The starting design is a 92-residue helical minibinder that lays its second and third helices against thymidylate kinase. Structures and binding effects described here are inferred by computation, and none has been observed in an experiment.

Target sequence: MIIVEGPDGAGKTTLIKSIQELTGFGIAPRVVSKETKALFDLKVWVEDNLDLGPHDAIYDRYRLISEFIYGPILRTTQQPGFTDIDWVLHNTKKLYKRLDPIVIYCLPPLEVIKGNLENDPDNTQVVNHIEQIYTAYLNKVAMDALLRPTRTIIHDYTDTYPGETEGFVLGLLADRKAERNTQ

Starting design: MKKRRRFRDDDDDDEVREKLKKIKKIFENFDDDDDNEHEALVEIVELINRIKNSPNDEENKEEKYRLVLEVLKELQRLRAERFRRRRRRRRR

Backbone model:
């Protein structure tokens, strides 16, 4: 399981396509944002879907990660799942233990993201809160690096050579396979 | 119009510089000491929260966030290096 996370304008799409080409993994279906916004509580969705996703797949964000970054910033009062931190922590630990994802955080400099979003005016709410979103991703990366040092990757597309991040992902996939064989 | 210095801006910049200096010093002795890694991460999280909560000078704030990103990327490089060294030892 590979999760590609990051703010809008961070270069996720290019990285996802490159990892897909090198691994042969499928891109997981976007179950998600349009069908579930109107119908499902985030807790119900996570409980129903945490164990159902494909393991040899690339996820363009994962709701248990991204909704607890975007939700508190953009939807501060009305989504029940965003206010239950103990439930989030419990299910994040479950995700990490059961699925052992490699999580890649696409984080170029904030000024690069702001420049990219100036060319895409359709995201007004995100643009107005982009600093808060970016700060939340920085905190998430630092905490994940503490908890999961061998599963957390930072991708700054302005400061990596071609294939660098992909090579790191392939190395971690091989090491995870070796670790499982010795357990 | 103003060329001014706000007293609080100077204090906040000094505190950010001091934390960055401390983190860089920890990185110089990173090696196999897991306590240094934990200390560095605690300092990084405190630095992020200080920048978030600082009185806003928008010009400085983006530079401070970029410095945090560079610190996190440096930590990733140091970990990759330590992992390769530990793998080589296991092959002896």
């Amino acid at each position: 399981m590979i999760i590609v996370e990051g703010p809008d304008g961070a270069g996720k799409t290019t990285l996802i396509k490159s990892i897909q080409e090198l691994t042969g993994f499928g891109i997981a279906p976007r179950v998600v944002s349009k069908e579930t916004k109107a119908l499902f509580d985030l807790k119900v969705w996570v409980e129903d879907n945490l164990d159902l996703g494909p393991h040899d797949a690339i996820y363009d964000r994962y709701r248990l990660i991204s909704e607890f970054i975007y939700g508190p910033i953009l939807r501060t009062t009305q989504q029940p799942g965003f206010t239950d931190i103990d439930w989030v922590l419990h299910n994040t630990k479950k995700l990490y233990k059961r699925l052992d994802p490699i999580v890649i955080y696409c984080l170029p400099p904030l000024e690069v993201i702001k420049g990219n979003l100036e060319n895409d005016p359709d995201n007004t709410q995100v643009v107005n809160h982009i600093e808060q979103i970016y700060t939340a991703y920085l905190n998430k990366v630092a905490m994940d690096a503490l908890l999961r040092p061998t599963r957390t990757i930072i991708h700054d597309y302005t400061d990596t050579y071609p294939g660098e991040t992909e090579g790191f992902v392939l190395g971690l996939l091989a090491d995870r396979k070796a670790e499982r064989n010795t357990q | 119009m103003k060329k001014r210095r706000r007293f609080r801006d100077d204090d906040d910049d000094d505190e950010v510089r001091e934390k960055l200096k401390k983190i860089k010093k920890i990185f110089e002795n990173f090696d196999d000491d897991d306590d240094n890694e934990h200390e560095a991460l605690v300092e990084i999280v405190e630095l992020i929260n200080r920048i978030k909560n600082s009185p806003n000078d928008e010009e400085n704030k983006e530079e401070k966030y970029r410095l945090v990103l560079e610190v996190l990327k440096e930590l990733q490089r140091l970990r990759a290096e330590r992992f390769r060294r530990r793998r080589r030892r296991r092959r002896r």

From helix 2, the binder's Leu41 and Ile48 meet a largely nonpolar strip of the target running from Leu138 to Leu146. Helix 3 passes from the target's Glu111, Lys114 and Glu131 toward its Ile154 and Pro149. Mutated residues below always belong to the binder, and their partners to the target.

Does L41I/Y65E/R79F leave binding intact? Leu41 rests against Ala142, Ala145 and Leu146. In helix 3, Tyr65 touches Leu110 and hydrogen-bonds to Glu131 and Thr135, while Arg79 bonds to the backbone of Ala145. No, predicted binding falls sharply. The binder shifts, Ile41 finds no lasting partner, and Phe79 touches Pro149 without the backbone bond. Glu65 still bonds to Thr135 but loses Leu110 and Glu131. Any of these losses could contribute.

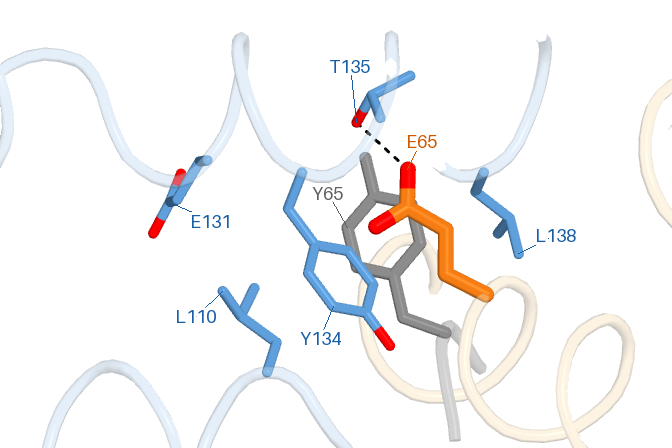
Y65E beside the target's Leu110, Glu131, Thr135 and Leu138, with the old side chain gray, the new one orange and target residues blue. These views use one predicted model apiece and draw its polar contacts as dashes; the text goes by what most predictions agree on, which may be fewer bonds.

Suppose E62M/L69E/F83E were introduced into helix 3 instead. Glu62 forms a salt bridge with Lys114, Leu69 lies against Leu107, Pro108 and Pro109, and Phe83 grazes Asp175. What would happen to binding? It would probably weaken greatly, and the mutant cannot be placed reliably on the target. Burying a carboxylate at position 69 is a plausible cost, though the mutations are not tested separately.

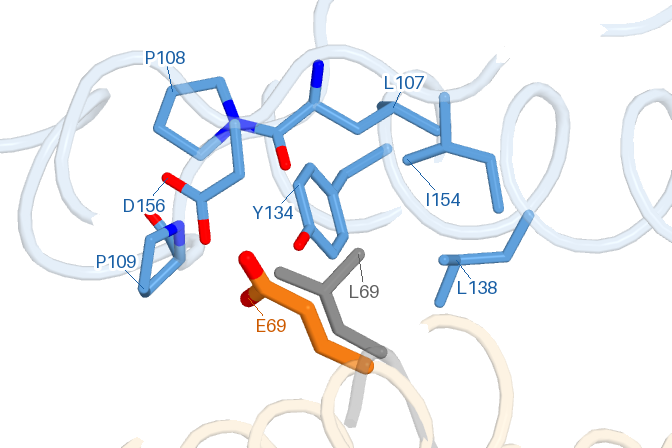
L69E, overlaid on the earlier pose, near the target's Leu107, Pro108 and Pro109.

Is E62P/Y65K/R79F favourable or unfavourable, given that it replaces the partners of the target's Lys114, Thr135 and Ala145? Strongly unfavourable, by prediction, with no dependable binding arrangement. Proline can disrupt a helix and lysine lacks tyrosine's broad ring, so several explanations compete.

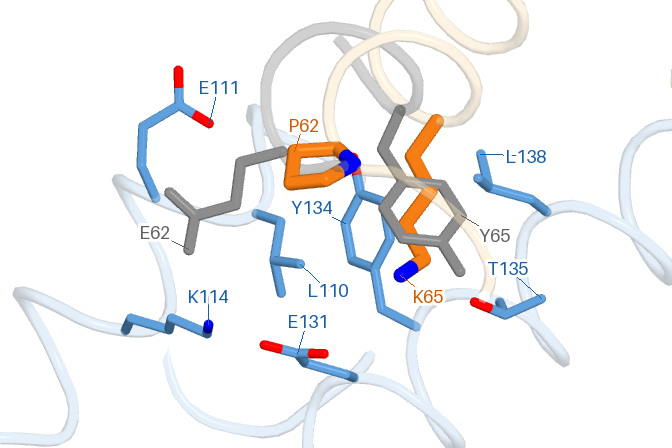
Y65K and E62P near the target's Leu110, Glu111, Lys114 and Glu131.

Does R87Y, which removes a salt bridge to Asp175 near the end of helix 3, preserve binding? Yes, predicted binding is essentially untouched. Tyr87 only brushes Glu179, suggesting that this outlying bridge contributes little. The starting design remains the best design so far.

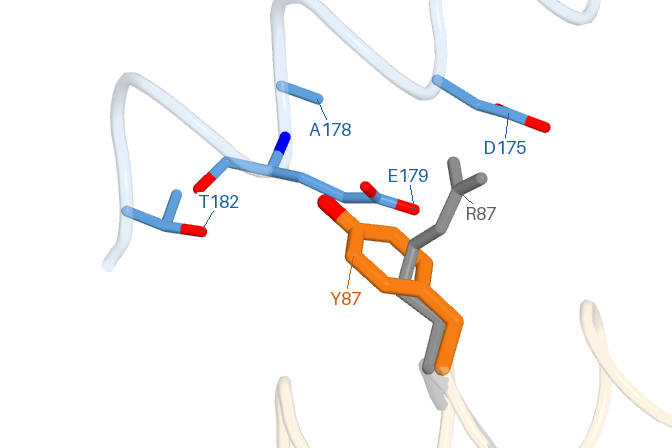
R87Y near the target's Asp175 and Glu179, with the old binder overlaid on the new pose.

Gln76, in helix 3, touches Ile153 and Ile154 and hydrogen-bonds to the latter's backbone. What would Q76R do to binding? It would likely improve it greatly. Arg76 lies against Ala145, Pro149, Thr152 and Ile154, and bonds to the backbones of Pro149 and Thr152. Its long side chain, tipped with hydrogen-bond donors, seems well suited to reaching the carbonyls of this loop and strand.

Elsewhere, the binder's Phe27 and Phe30 replace its His38 against the target's Leu146, and its Glu37 gains a salt bridge to the target's Lys93, so some of the benefit may be indirect. Q76R is carried forward.

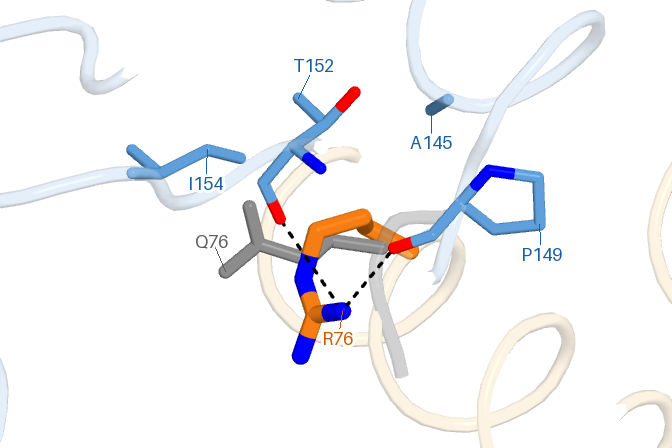
Q76R among the target's Ala145, Pro149, Thr152 and Ile154, with the old binder overlaid on the new pose.

Is E70K/K73I/A80G favourable or unfavourable in helix 3? Glu70 sits near the like charges of Asp156 and Asp159, Lys73 forms salt bridges with both, and Ala80 touches Pro149 and Thr150. The prediction is very unfavourable. In a different pose, Lys70 pairs with Asp159, Ile73 meets Ala145 and Ile154, and Gly80 has no stable partner. Relieving the repulsion may not repay the loss of Lys73's bridges or the helix-loosening effect of glycine.

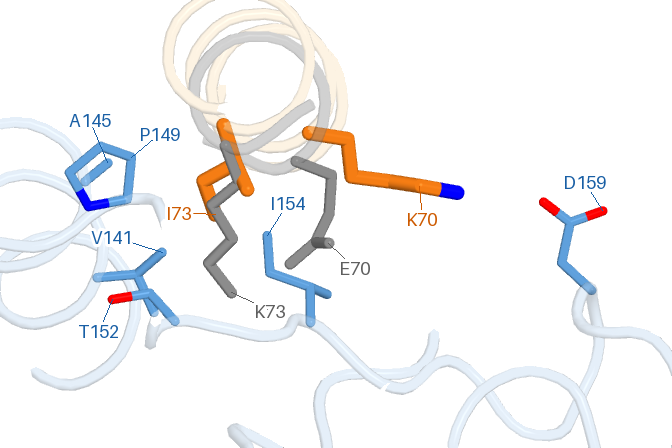
K73I and E70K near the target's Ala145, Ile154 and Asp159, with the old binder overlaid on the new pose.

Does binding survive I44K/V45T/E62D? In helix 2, Ile44 contacts Ala142 and Val45 contacts Ile85 and Asn139, while Glu62 still pairs with Lys114. No, modelled binding is badly impaired and the binder's placement becomes uncertain. Making two nonpolar contact residues polar could be responsible, as could aspartate's shorter reach.

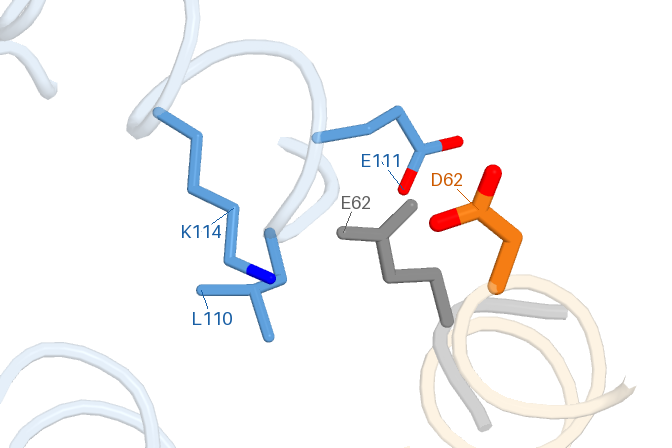
E62D, overlaid on the earlier pose, beside the target's Leu110, Glu111 and Lys114.

Suppose helix 3 received Y65I/L72R/F83H. Tyr65 spans Leu110, Glu131, Thr135 and Leu138, Leu72 sits against Leu138, Val141 and Ala142, and Phe83 now touches Thr150. How would binding respond? It would probably weaken severely, again with no trustworthy pose. Arginine seems a poor match for the nonpolar surroundings of position 72, but the tyrosine's ring and hydroxyl are lost too.

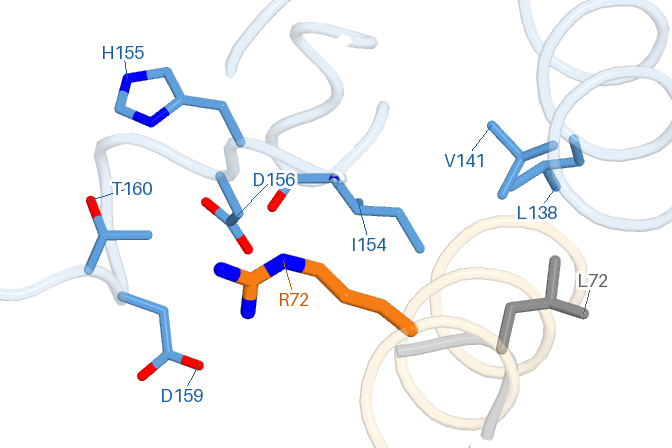
L72R, overlaid on the earlier pose, near the target's Leu138, Val141 and Ile154.

Is R89A, at a position late in helix 3 with no regular partner, favourable or unfavourable? Neither, as it looks neutral in the prediction. Alanine also stays clear of the target, and the mutation is not kept.

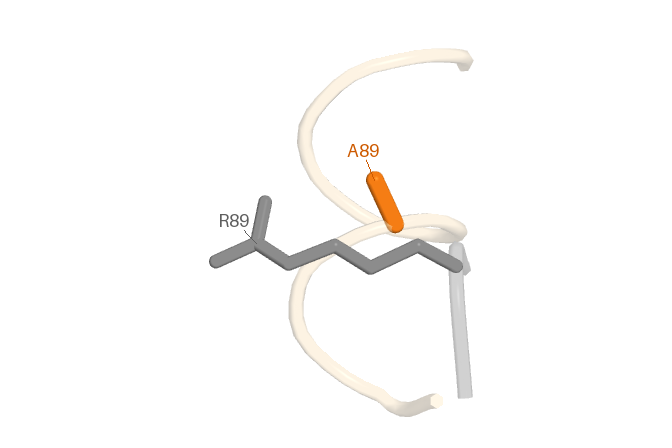
R89A, with the old binder overlaid on the new pose and no target residue near enough to draw.

Does H38F/K61A/A80M leave binding intact? His38, in helix 2, now touches Ile85 and Leu89 and hydrogen-bonds to Asp86. Lys61 pairs with Glu131, and Ala80 adjoins Pro149 and Thr150. No, a large loss is predicted. Phe38 has no consistent partner, Ala61 scarcely reaches Glu131, and Met80 merely grazes Leu172. Lost polar interactions and extra bulk at position 80 may both matter.

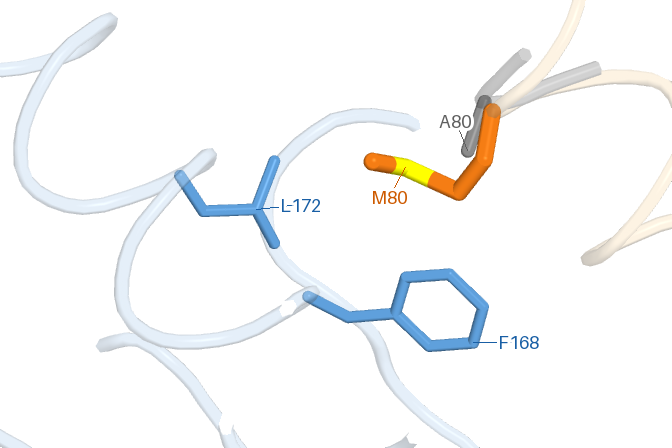
A80M near the target's Phe168 and Leu172, with the old binder overlaid on the new pose.

Glu18, in helix 1, makes no sustained contact with the target. What would reversing its charge with E18R do? Probably very little to binding. Arg18 likewise finds no partner, and the best design so far stands.

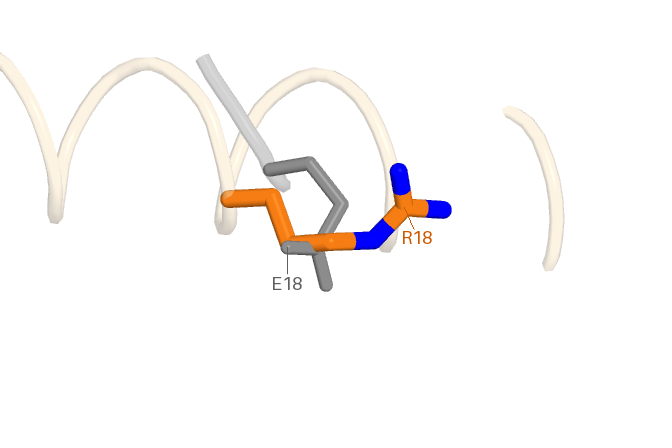
E18R, with no target residue near enough to draw.

Is H38K/V45F/K52V favourable or unfavourable in helix 2? His38 bonds to Asp86, Val45 contacts Ile85 and Asn139, and Lys52 only skims Glu131 and Thr135. Favourable, with a clear predicted gain. Lys38 forms a salt bridge with Asp86, Phe45 keeps valine's partners and adds Phe82, and Val52 stays marginal. The binder's Phe27 also reaches the target's Ala142 and Ala145. Charge pairing and fuller nonpolar contact are both plausible reasons, though neither is isolated. All three mutations join Q76R in the best design so far.

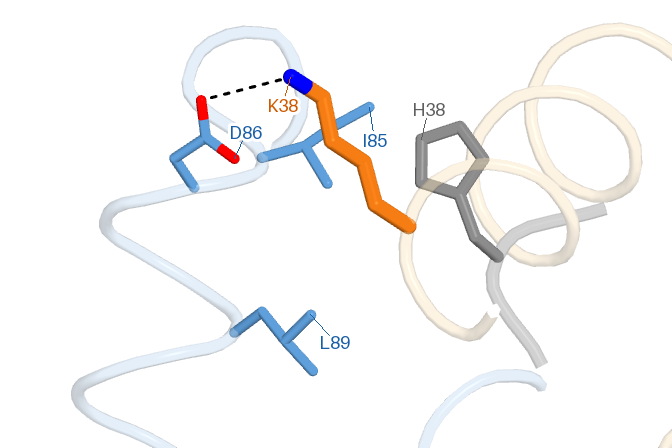
H38K beside the target's Ile85, Asp86 and Leu89.

Does R79Q preserve binding, now that Arg79 touches Leu146 and Pro149 and bonds to the backbone of Leu146? Yes, the prediction hardly moves. Gln79 retains that bond and the Pro149 contact, so a neutral hydrogen-bond donor appears sufficient. With no gain, arginine stays.

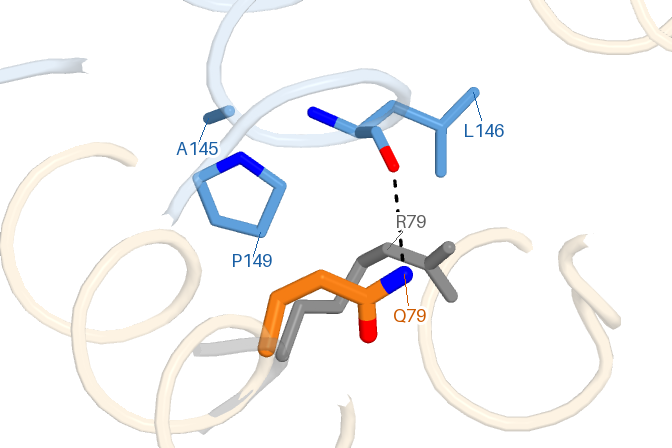
R79Q near the target's Ala145, Leu146 and Pro149.

Suppose A80I were introduced where Ala80 meets Pro149. What would happen to binding? It would likely weaken a great deal. Ile80 still touches Pro149, but the binder's Phe27 and Phe30 lose their hold on the target's Ala142, Ala145 and Leu146, despite new contacts from helix 2. The branched side chain may disturb how the binder seats. Glycine and methionine here also belong to much poorer mutants, consistent with a preference for alanine, though only isoleucine is tested alone.

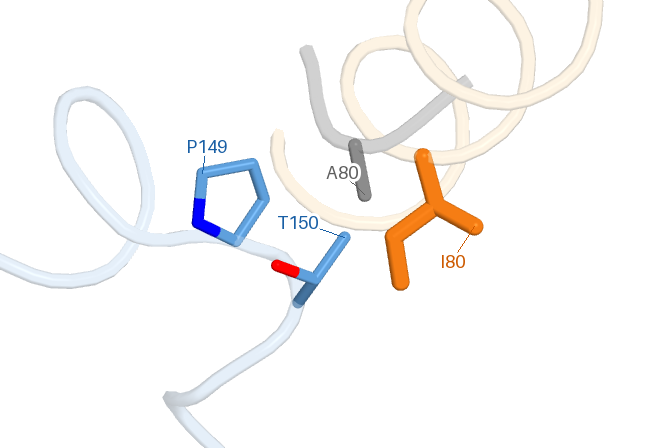
A80I beside the target's Pro149 and Thr150.

Is Y65D favourable or unfavourable? Tyr65 now lies against Leu110, Tyr134, Thr135 and Leu138, bonding to Thr135 and the backbone of Glu131. Heavily unfavourable, according to the model, which finds no convincing pose. This lone mutation suggests that the site wants a large ring with a hydrogen-bonding tip, which a short acid cannot supply. The earlier mutants carrying glutamate, lysine or isoleucine here fit that reading.

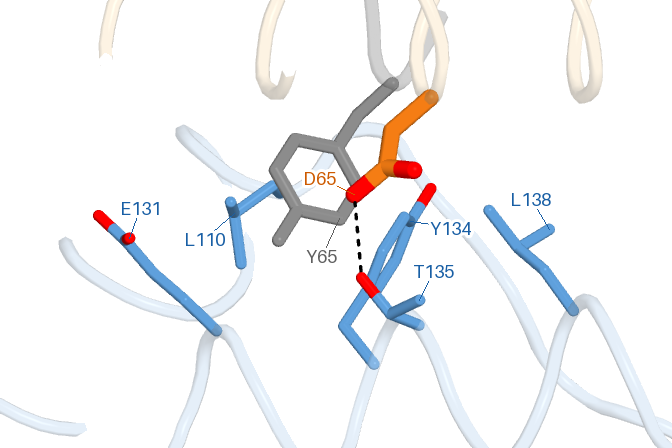
Y65D among the target's Leu110, Glu131, Tyr134, Thr135 and Leu138.

Does R66W, which gives up a salt bridge from helix 3 to Glu111, leave binding intact? Yes, computed binding is about the same. Trp66 makes only glancing contact with Pro109. The bridge appears dispensable, but the ring brings no advantage and is not kept.

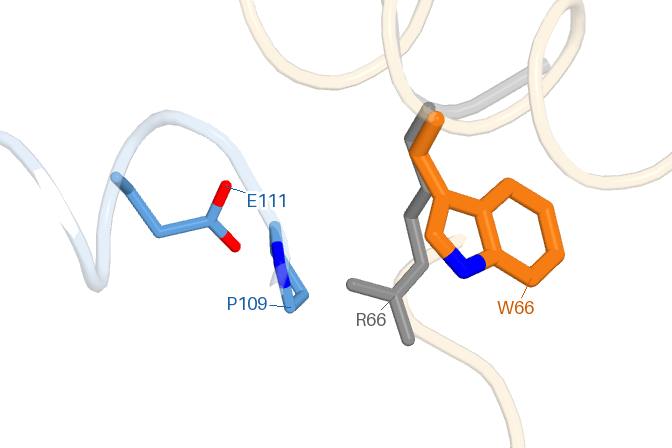
R66W near the target's Pro109 and Glu111.

Ile48, in helix 2, rests against Leu138. What would I48L do to binding? Probably little at all. Leu48 lightly touches Leu138, Asn139 and Ala142, suggesting that this position tolerates a similarly sized nonpolar side chain. Isoleucine stays.

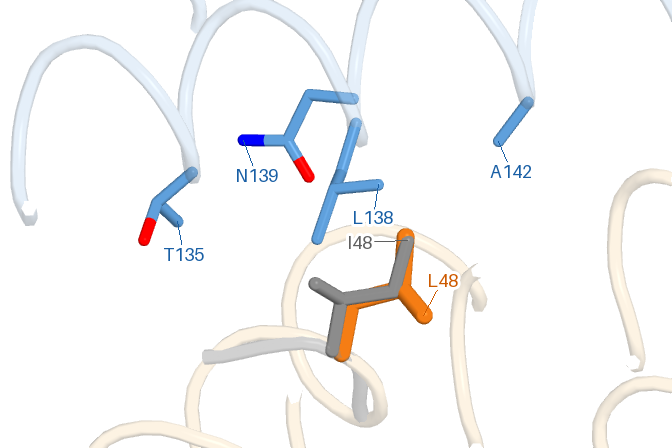
I48L near the target's Leu138, Asn139 and Ala142.

The best design overall carries H38K/V45F/K52V/Q76R. It is predicted to bind far better than the start, and its interface is modelled with confidence.

Final design: MKKRRRFRDDDDDDEVREKLKKIKKIFENFDDDDDNEKEALVEIFELINRIVNSPNDEENKEEKYRLVLEVLKELRRLRAERFRRRRRRRRR

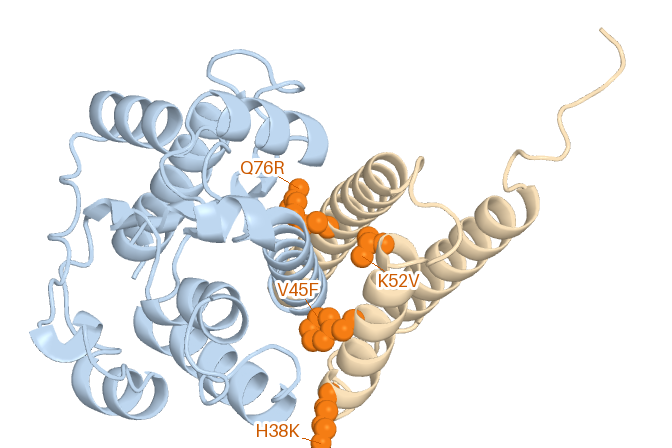
The final complex, with the target pale blue, the binder pale orange and side chains that differ from the start as orange spheres.

The predictions favour a binder that covers the target's surface from Leu138 to Leu147 with nonpolar side chains, here Phe27, Phe30, Leu41, Ile48, Leu69 and Leu72. The best single-mutation evidence lies in helix 3. Position 65 favours tyrosine against the target's Leu110, Tyr134 and Thr135, position 76 favours arginine reaching the backbone around Pro149, and position 80 favours a small alanine beside that proline. A hydrogen-bond donor seems enough at position 79.

Lysine at 38 facing the target's Asp86 and phenylalanine at 45 facing its Phe82 and Ile85 are favoured as part of a group. Salt bridges from the binder's Lys61, Glu62 and Lys73 are reasonable to keep, though untested alone, while positions 18, 66, 87 and 89 tolerate the changes tried. The predictions argue against an acid in place of Tyr65, bulk at position 80 and, less certainly, charges at the nonpolar contact positions 44, 69 and 72.